# A minibinder at the surface of a Bacteroides DUF4468 protein

The target was a DUF4468 domain-containing protein from Bacteroides: MKKLLLLLLVSLSASVYSQDTFLNFKIFNDRIIWQKVYETSFSTQEVIDYFKIFGNISIAEQTESRIIGSSSGNKIDFNKYKGSKIGNTIFDDDLAYKVIIDLKDKKYRVTILDIQFTKGGGIMIDGWGNTGNRSSIIDNKYIKDNKFKNSFSREGSESLDKFFIDKFSVKKLLDIF

The starting design was a minibinder of 67 residues: SAKERNEKAVKDYLKFAKEQGVSEKDALAIAELAQKMLEENGLQDNADKLAQAMMFYYEKYMEAQAQ

Co-folded model of the target and the binder:
Amino acid sequence: MKKLLLLLLVSLSASVYSQDTFLNFKIFNDRIIWQKVYETSFSTQEVIDYFKIFGNISIAEQTESRIIGSSSGNKIDFNKYKGSKIGNTIFDDDLAYKVIIDLKDKKYRVTILDIQFTKGGGIMIDGWGNTGNRSSIIDNKYIKDNKFKNSFSREGSESLDKFFIDKFSVKKLLDIF
Amino acid sequence: SAKERNEKAVKDYLKFAKEQGVSEKDALAIAELAQKMLEENGLQDNADKLAQAMMFYYEKYMEAQAQ
Repeated sequence: MKKLLLLLLVSLSASVYSQDTFLNFKIFNDRIIWQKVYETSFSTQEVIDYFKIFGNISIAEQTESRIIGSSSGNKIDFNKYKGSKIGNTIFDDDLAYKVIIDLKDKKYRVTILDIQFTKGGGIMIDGWGNTGNRSSIIDNKYIKDNKFKNSFSREGSESLDKFFIDKFSVKKLLDIF
Repeated sequence: SAKERNEKAVKDYLKFAKEQGVSEKDALAIAELAQKMLEENGLQDNADKLAQAMMFYYEKYMEAQAQ
């Protein structure tokens, strides 16, 4: 009986420790990543061409099977991408991230990391020409003990998930007409 | 200005599409789609991306017409 109860508690603990995932977000090595696999009828080259045109990606590396880059100047439209959000949070600010797109036949996987929000619009605040911008990397704000803080779900991450899902979904002509 | 560069890109595309036998209605719909997609991705001021986007959807349109 005691060994059966211990086994049950270990099993329940394993289920509770899956709290290192939320929607398409997960915690990996103290970093928050977003990751999703898409299926598409586009060829690998068509997916590459699509993201080079529409992805708002400054490409650092491109191969036949991979795009690595960064993106900035993004804003979440909370009217379009609805979710839990208590008041004004960092999710209202300018969004930047690193992105990796891995390409296979009829599939691609998007991995987003180094997710940060920058509160811009500052006036010069020192004698060196710098502005008063603040940048908040979400890894430092929403992780405690390798788990998501409750504030992550309440402050806008559901809307961010929807934003990423839609942004990295390849759009066909017929889907839009 | 970005507006002027975008307007030139659209004009050049519409002339090209007309020369290829695409109706004015369909050529305008493709240009409007390309502009909308760039706007949704924060790229509305990039005329080079606009030209690329219009050609991307033009090619998909022509593939569908060949069916």

The site combined a hydrophobic helical patch, formed by target Y50, I53 and F54, with loop residues including F42, L173, I176 and F177. It also included the charged residues E46, D49, K52, K167 and K171. The binder covered this surface with helices 2 and 3 and the loop between them.

All structures were computed, and each effect described here rests on a model's assessment of the interface rather than on measurement. Each mutant was made from, and compared with, the best design up to that point, called the baseline.

## Around target F54 and E46

M37Y gave a better predicted binder and became the baseline. On binder helix 2, methionine had packed against target F54 and K171, and tyrosine kept the same partners, while binder F56 lost contact with F54. A stiffer side chain may have suited this spot, although the contacts alone did not explain the gain.

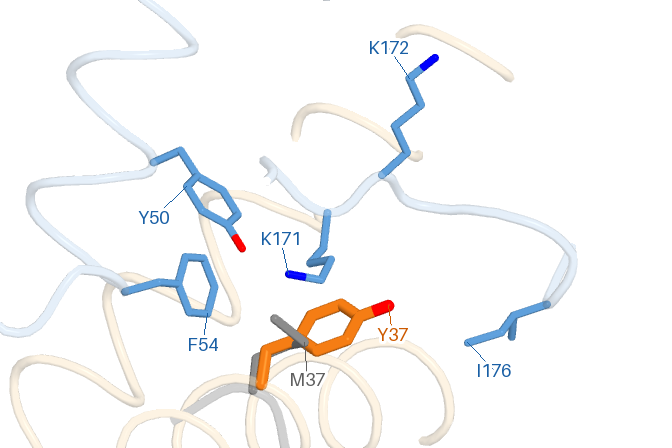
M37Y beside target Y50, F54 and K171, with the old side chain in gray, the new one in orange and target residues in blue. Here and below, any dashes link polar atoms that lie close in one sampled model; the text follows the consensus of the predictions, so the two can differ.

K60L scored far below the baseline. The lysine on binder helix 3 had formed a salt bridge with target E46 and lain against F42 and L173. Leucine could not pair with the acid, which may have mattered in this background, but the mutant had no reliable bound structure in which to check.

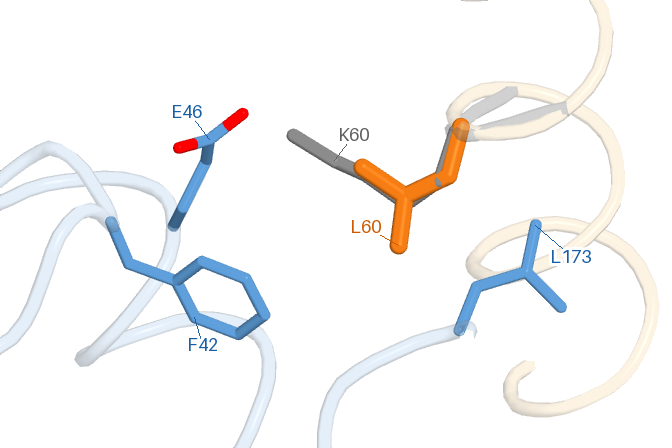
K60L, laid onto the earlier design's pose, with target F42, E46 and L173.

With L38Y, the modelled interface deteriorated sharply. Leucine on binder helix 2 had rested against target F54, whereas the tyrosine mutant could not be placed with confidence. A longer, rigid side chain with a polar tip probably fitted that space poorly.

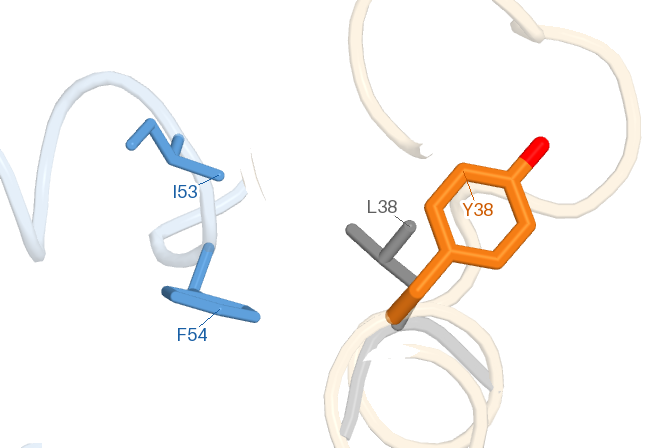
L38Y next to target I53 and F54.

## The polar contacts of helices 2 and 3

K49R improved the modelled interface and was carried forward alongside Y37. Lysine on binder helix 3 had donated a hydrogen bond to the backbone of target K52. Arginine kept it, also bonded to the backbone of I53 and packed against that residue, while binder K60 lost its contact with target L173. The broad guanidinium group can span neighbouring carbonyls, a plausible source of the advantage.

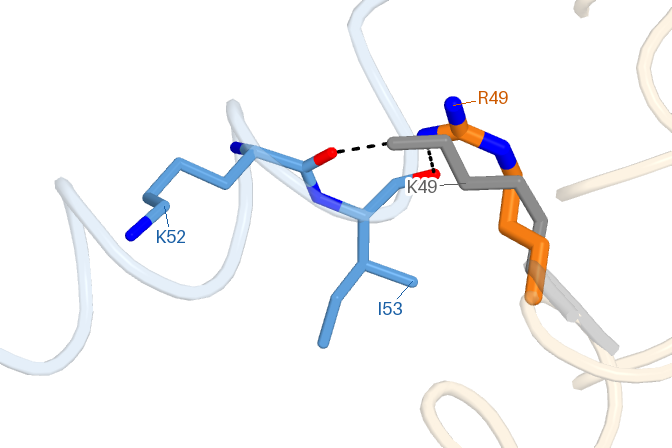
K49R with target K52 and I53.

K60L, now made in the presence of R49, produced a much poorer predicted binder. In this baseline, K60 touched target F42 and E46 and was salt-bridged to the latter. No dependable pose emerged with leucine, so arginine at binder position 49 had not made the exchange tolerable.

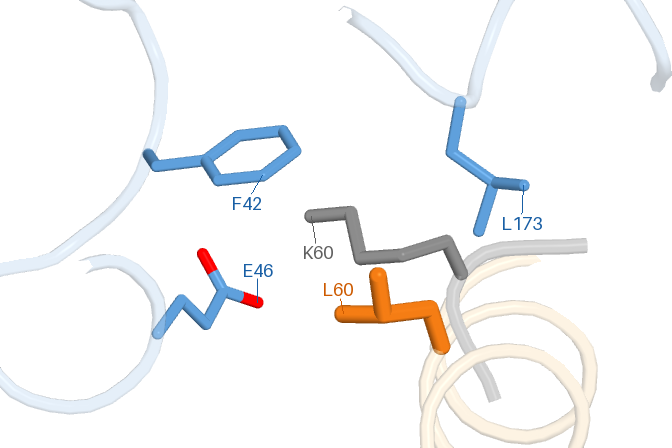
K60L among target F42, E46 and L173.

N41F scored far below the baseline. The asparagine on binder helix 2 had hydrogen-bonded to target K167 and the backbone of F54. A phenyl ring can make neither bond and needs more room, and either drawback might explain why the mutant's placement was uncertain.

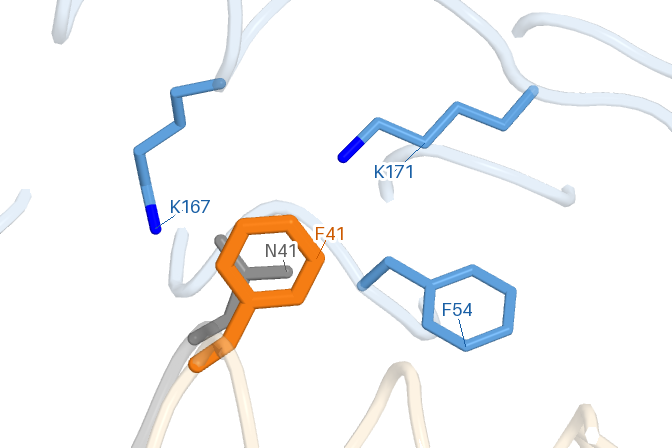
N41F near target F54, K167 and K171.

## The connecting loop and helix 2

L43M made the modelled interface deteriorate greatly. From the binder's loop, leucine had contacted both F54 and N56 of the target, but methionine retained only N56. Since both side chains are hydrophobic and similar in size, leucine's branched shape seemed to be what maintained the contact with F54.

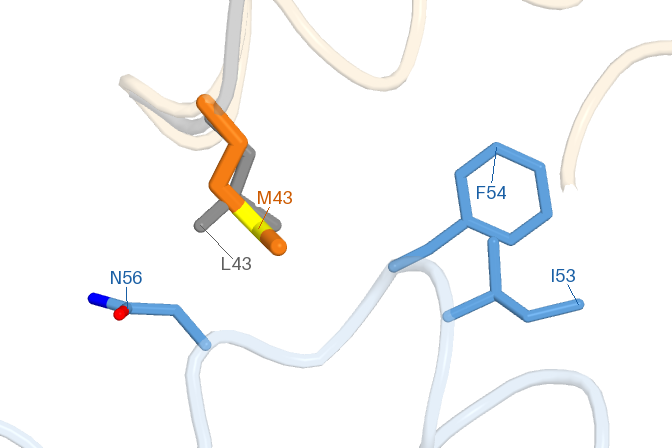
L43M beside target I53, F54 and N56.

The double mutant A29Y/N41M was a far poorer predicted binder. On binder helix 2, A29 had only grazed target I176, while N41 had supplied its hydrogen bonds to target K167 and the F54 backbone. Losing those bonds was a possible cause, in keeping with N41F. However, the mutant lacked a trustworthy pose, and the added bulk at position 29 was never tested alone.

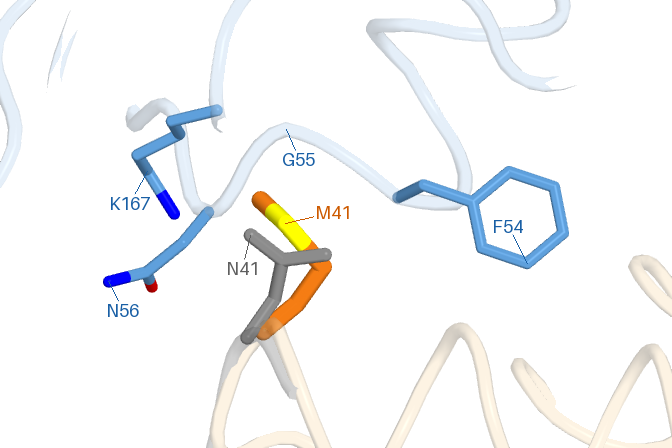
N41M, laid onto the earlier design's pose, with target F54, G55, N56 and K167.

## Along target D49 to I53

F56Y scored far below the baseline. The phenylalanine on binder helix 3 had nestled among target F42, D49, Y50 and I53, and adding just a hydroxyl left the binding mode unresolved. That group may have been crowded, or buried without a hydrogen-bonding partner.

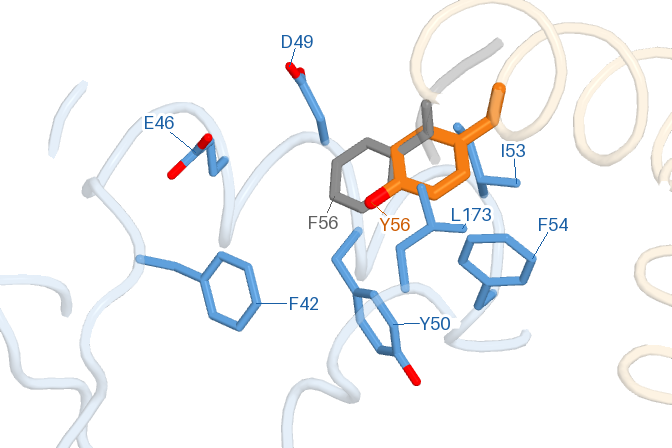
F56Y surrounded by target F42, D49, Y50, I53 and F54.

R49M yielded a much poorer predicted binder. Arginine had bonded to the target backbone at K52 and I53, whereas the methionine mutant found no convincing position. Methionine is long and flexible but cannot donate a side-chain hydrogen bond, which suggested that binder position 49 needed a donor as well as reach.

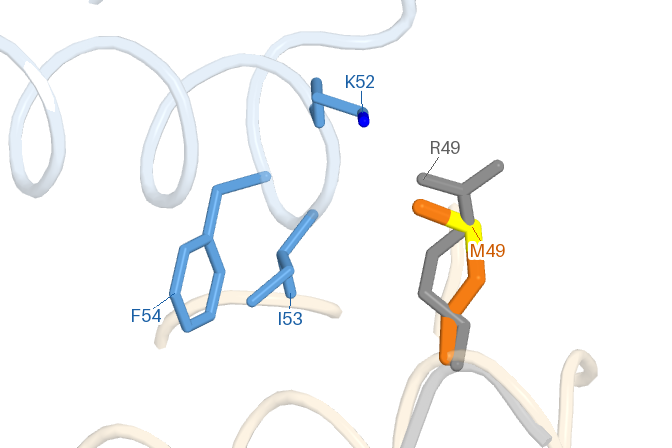
R49M, laid onto the earlier design's pose, with target K52, I53 and F54.

With L43H/F56R, the modelled interface deteriorated severely. Binder L43 had lain against target F54 and N56, and binder F56 against target F42, D49, Y50 and I53. The new contacts could not be reliably assigned. Both mutations put polar groups where hydrophobic ones had packed, a likely liability, but their effects could not be separated.

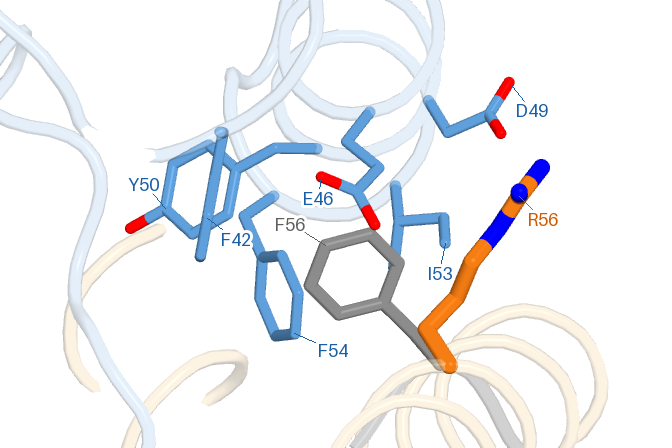
F56R, laid onto the earlier design's pose, with target F42, D49, Y50 and I53.

## The side chains enclosing target F54

Y37I scored above the baseline and was adopted, with R49 still in place. Like tyrosine, isoleucine packed against target F54 and K171, and binder F56 regained its contact with F54. Position 37 thus did not require an aromatic ring. Isoleucine may have offered less flexibility than the original methionine without the bulk of tyrosine.

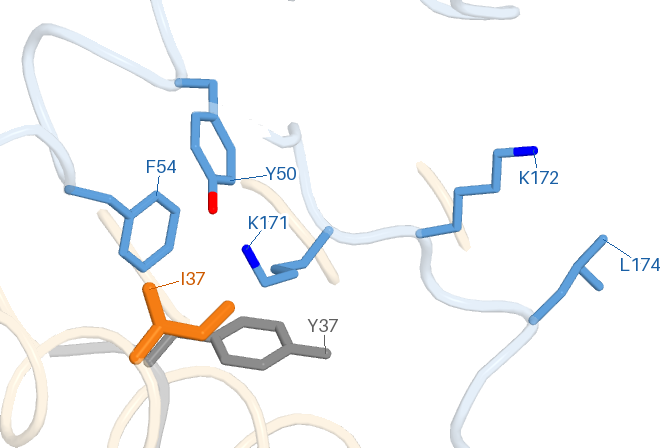
Y37I with target Y50, F54 and K171.

A53Y was a far poorer predicted binder. The alanine methyl on binder helix 3 already touched target F54, and with tyrosine there the complex could not be modelled confidently. The simplest inference was that a ring did not fit where the two proteins approached so closely.

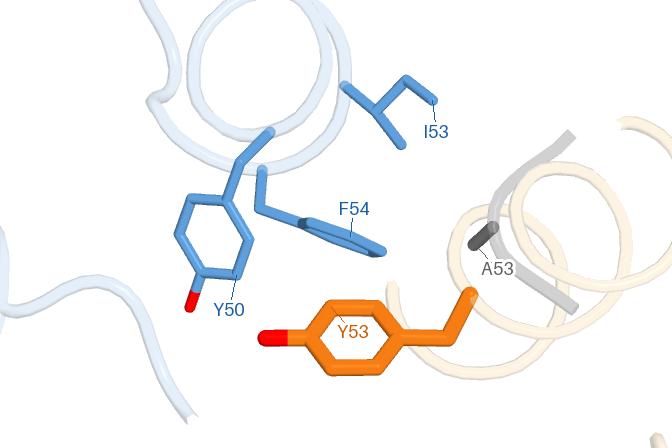
A53Y facing target Y50, I53 and F54.

L38W scored far below the baseline. Although larger than leucine, tryptophan only brushed target F54, against which leucine had packed. Binder N41 gained a packing contact with that ring and binder F56 lost one. The indole apparently disturbed the arrangement around F54 instead of covering more of it.

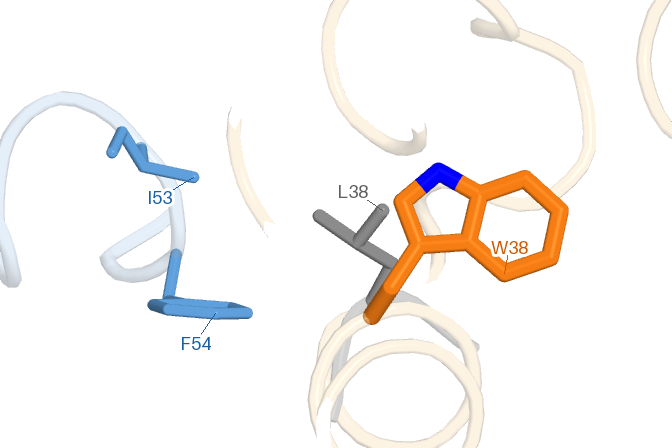
L38W alongside target I53 and F54.

## From target F42 and E46 to the helical patch

R49K/K60L improved the modelled interface, and both mutations entered the baseline. The restored binder K49 kept the hydrogen bond to the target K52 backbone and the packing against I53, but gave up the bond to the I53 backbone. Binder L60 lay against target F42 and E46, as lysine had, without the salt bridge.

Neither mutation could be credited alone. Yet this sequence differed from the first K60L mutant only in having isoleucine instead of tyrosine at position 37. Tolerance of L60 therefore appeared to depend on helix 2, in a way the contacts did not explain, and the salt bridge was dispensable in this setting.

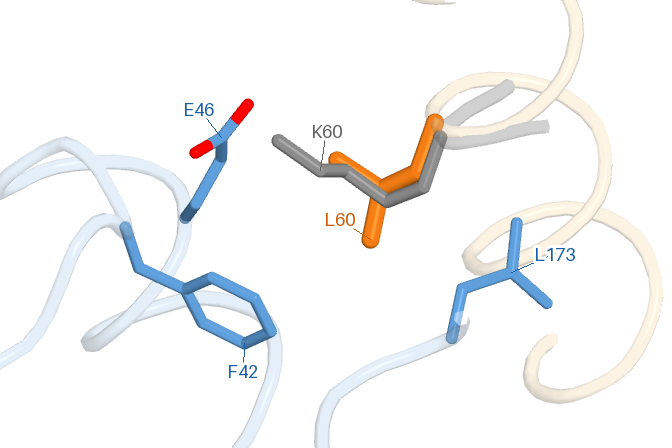
K60L shown with target F42, E46 and L173.

A53G gave a better predicted binder and was kept. Alanine had packed against target F54, whereas glycine only skimmed I53 and F54. Elsewhere, binder A34 now met target F54 and binder I37 reached target Y50. Binder A29 shifted from target F177 to I176, and binder F56 lost target F54. Removing the methyl may have let helix 2 settle closer, consistent with the tight space suggested by A53Y.

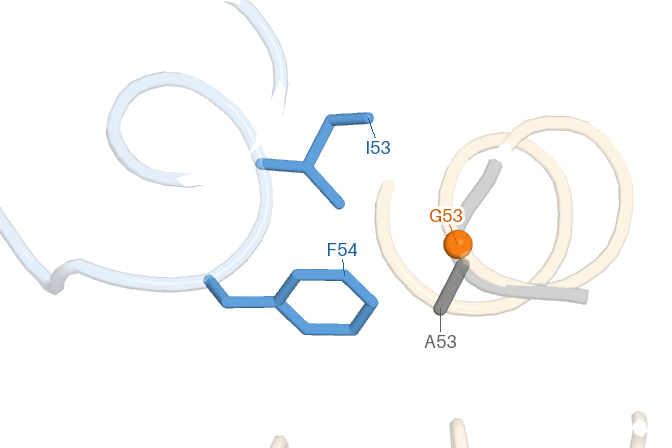
A53G opposite target I53 and F54.

L38Y, made in the G53 background, scored far below the baseline. Leucine had still been packed against target F54, and tyrosine again left the binder without a credible pose. Whatever room glycine had freed evidently did not accommodate a ring at binder position 38.

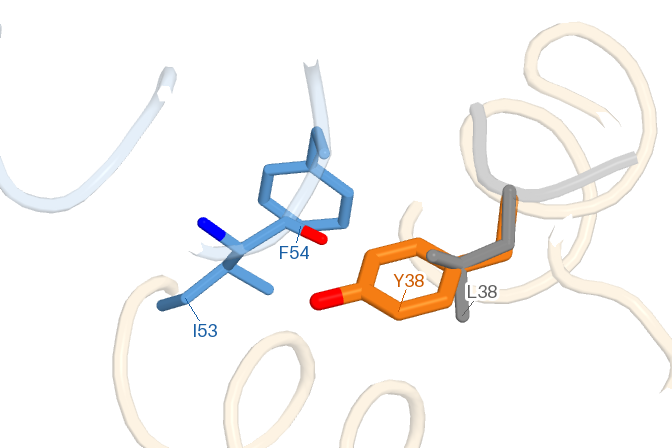
L38Y, laid onto the earlier design's pose, with target I53 and F54.

## The interface as a whole

The best design was the baseline established by A53G: SAKERNEKAVKDYLKFAKEQGVSEKDALAIAELAQKILEENGLQDNADKLAQGMMFYYELYMEAQAQ

It differed from the start by M37I/A53G/K60L and was a far better predicted binder, with a confidently modelled interface.

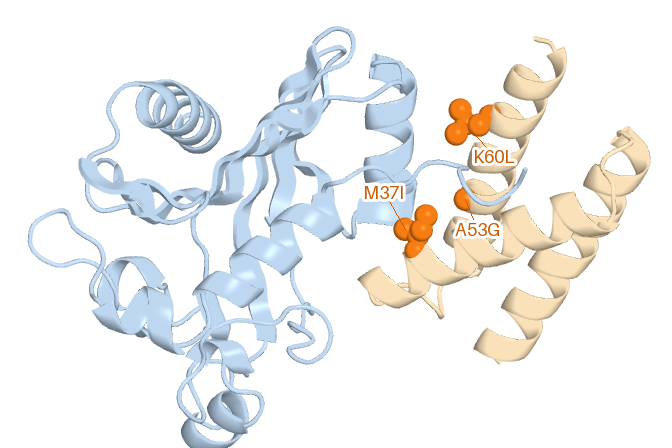
The whole final complex, with the target in pale blue, the binder in pale orange and the side chains that differ from the start as orange spheres.

The predictions favored a close-fitting hydrophobic enclosure for target F54, built from binder A34, I37, L38, L43 and Y57. Branched aliphatic side chains did best at positions 37, 38 and 43, and glycine at 53. Beside this cluster, binder F56 covered target F42, Y50 and I53, and phenylalanine was preferred to tyrosine there. Binder L33, Y57 and Y61 met the target loop around L173, though they were never varied.

The favored polar residues were a long donor, lysine or arginine, at binder position 49 for the target K52 backbone, and asparagine at 41 for target K167 and the F54 backbone. Position 60 depended on context: lysine was preferred alongside Y37, while leucine served alongside I37 and K49.

The predictions disfavored aromatic bulk at binder positions 38, 41 and 53, methionine at 43 or 49, and added polarity at 56. On this surface, fit appeared to count for more than side-chain size, and a mutation's effect in one background was an uncertain guide to its effect in another.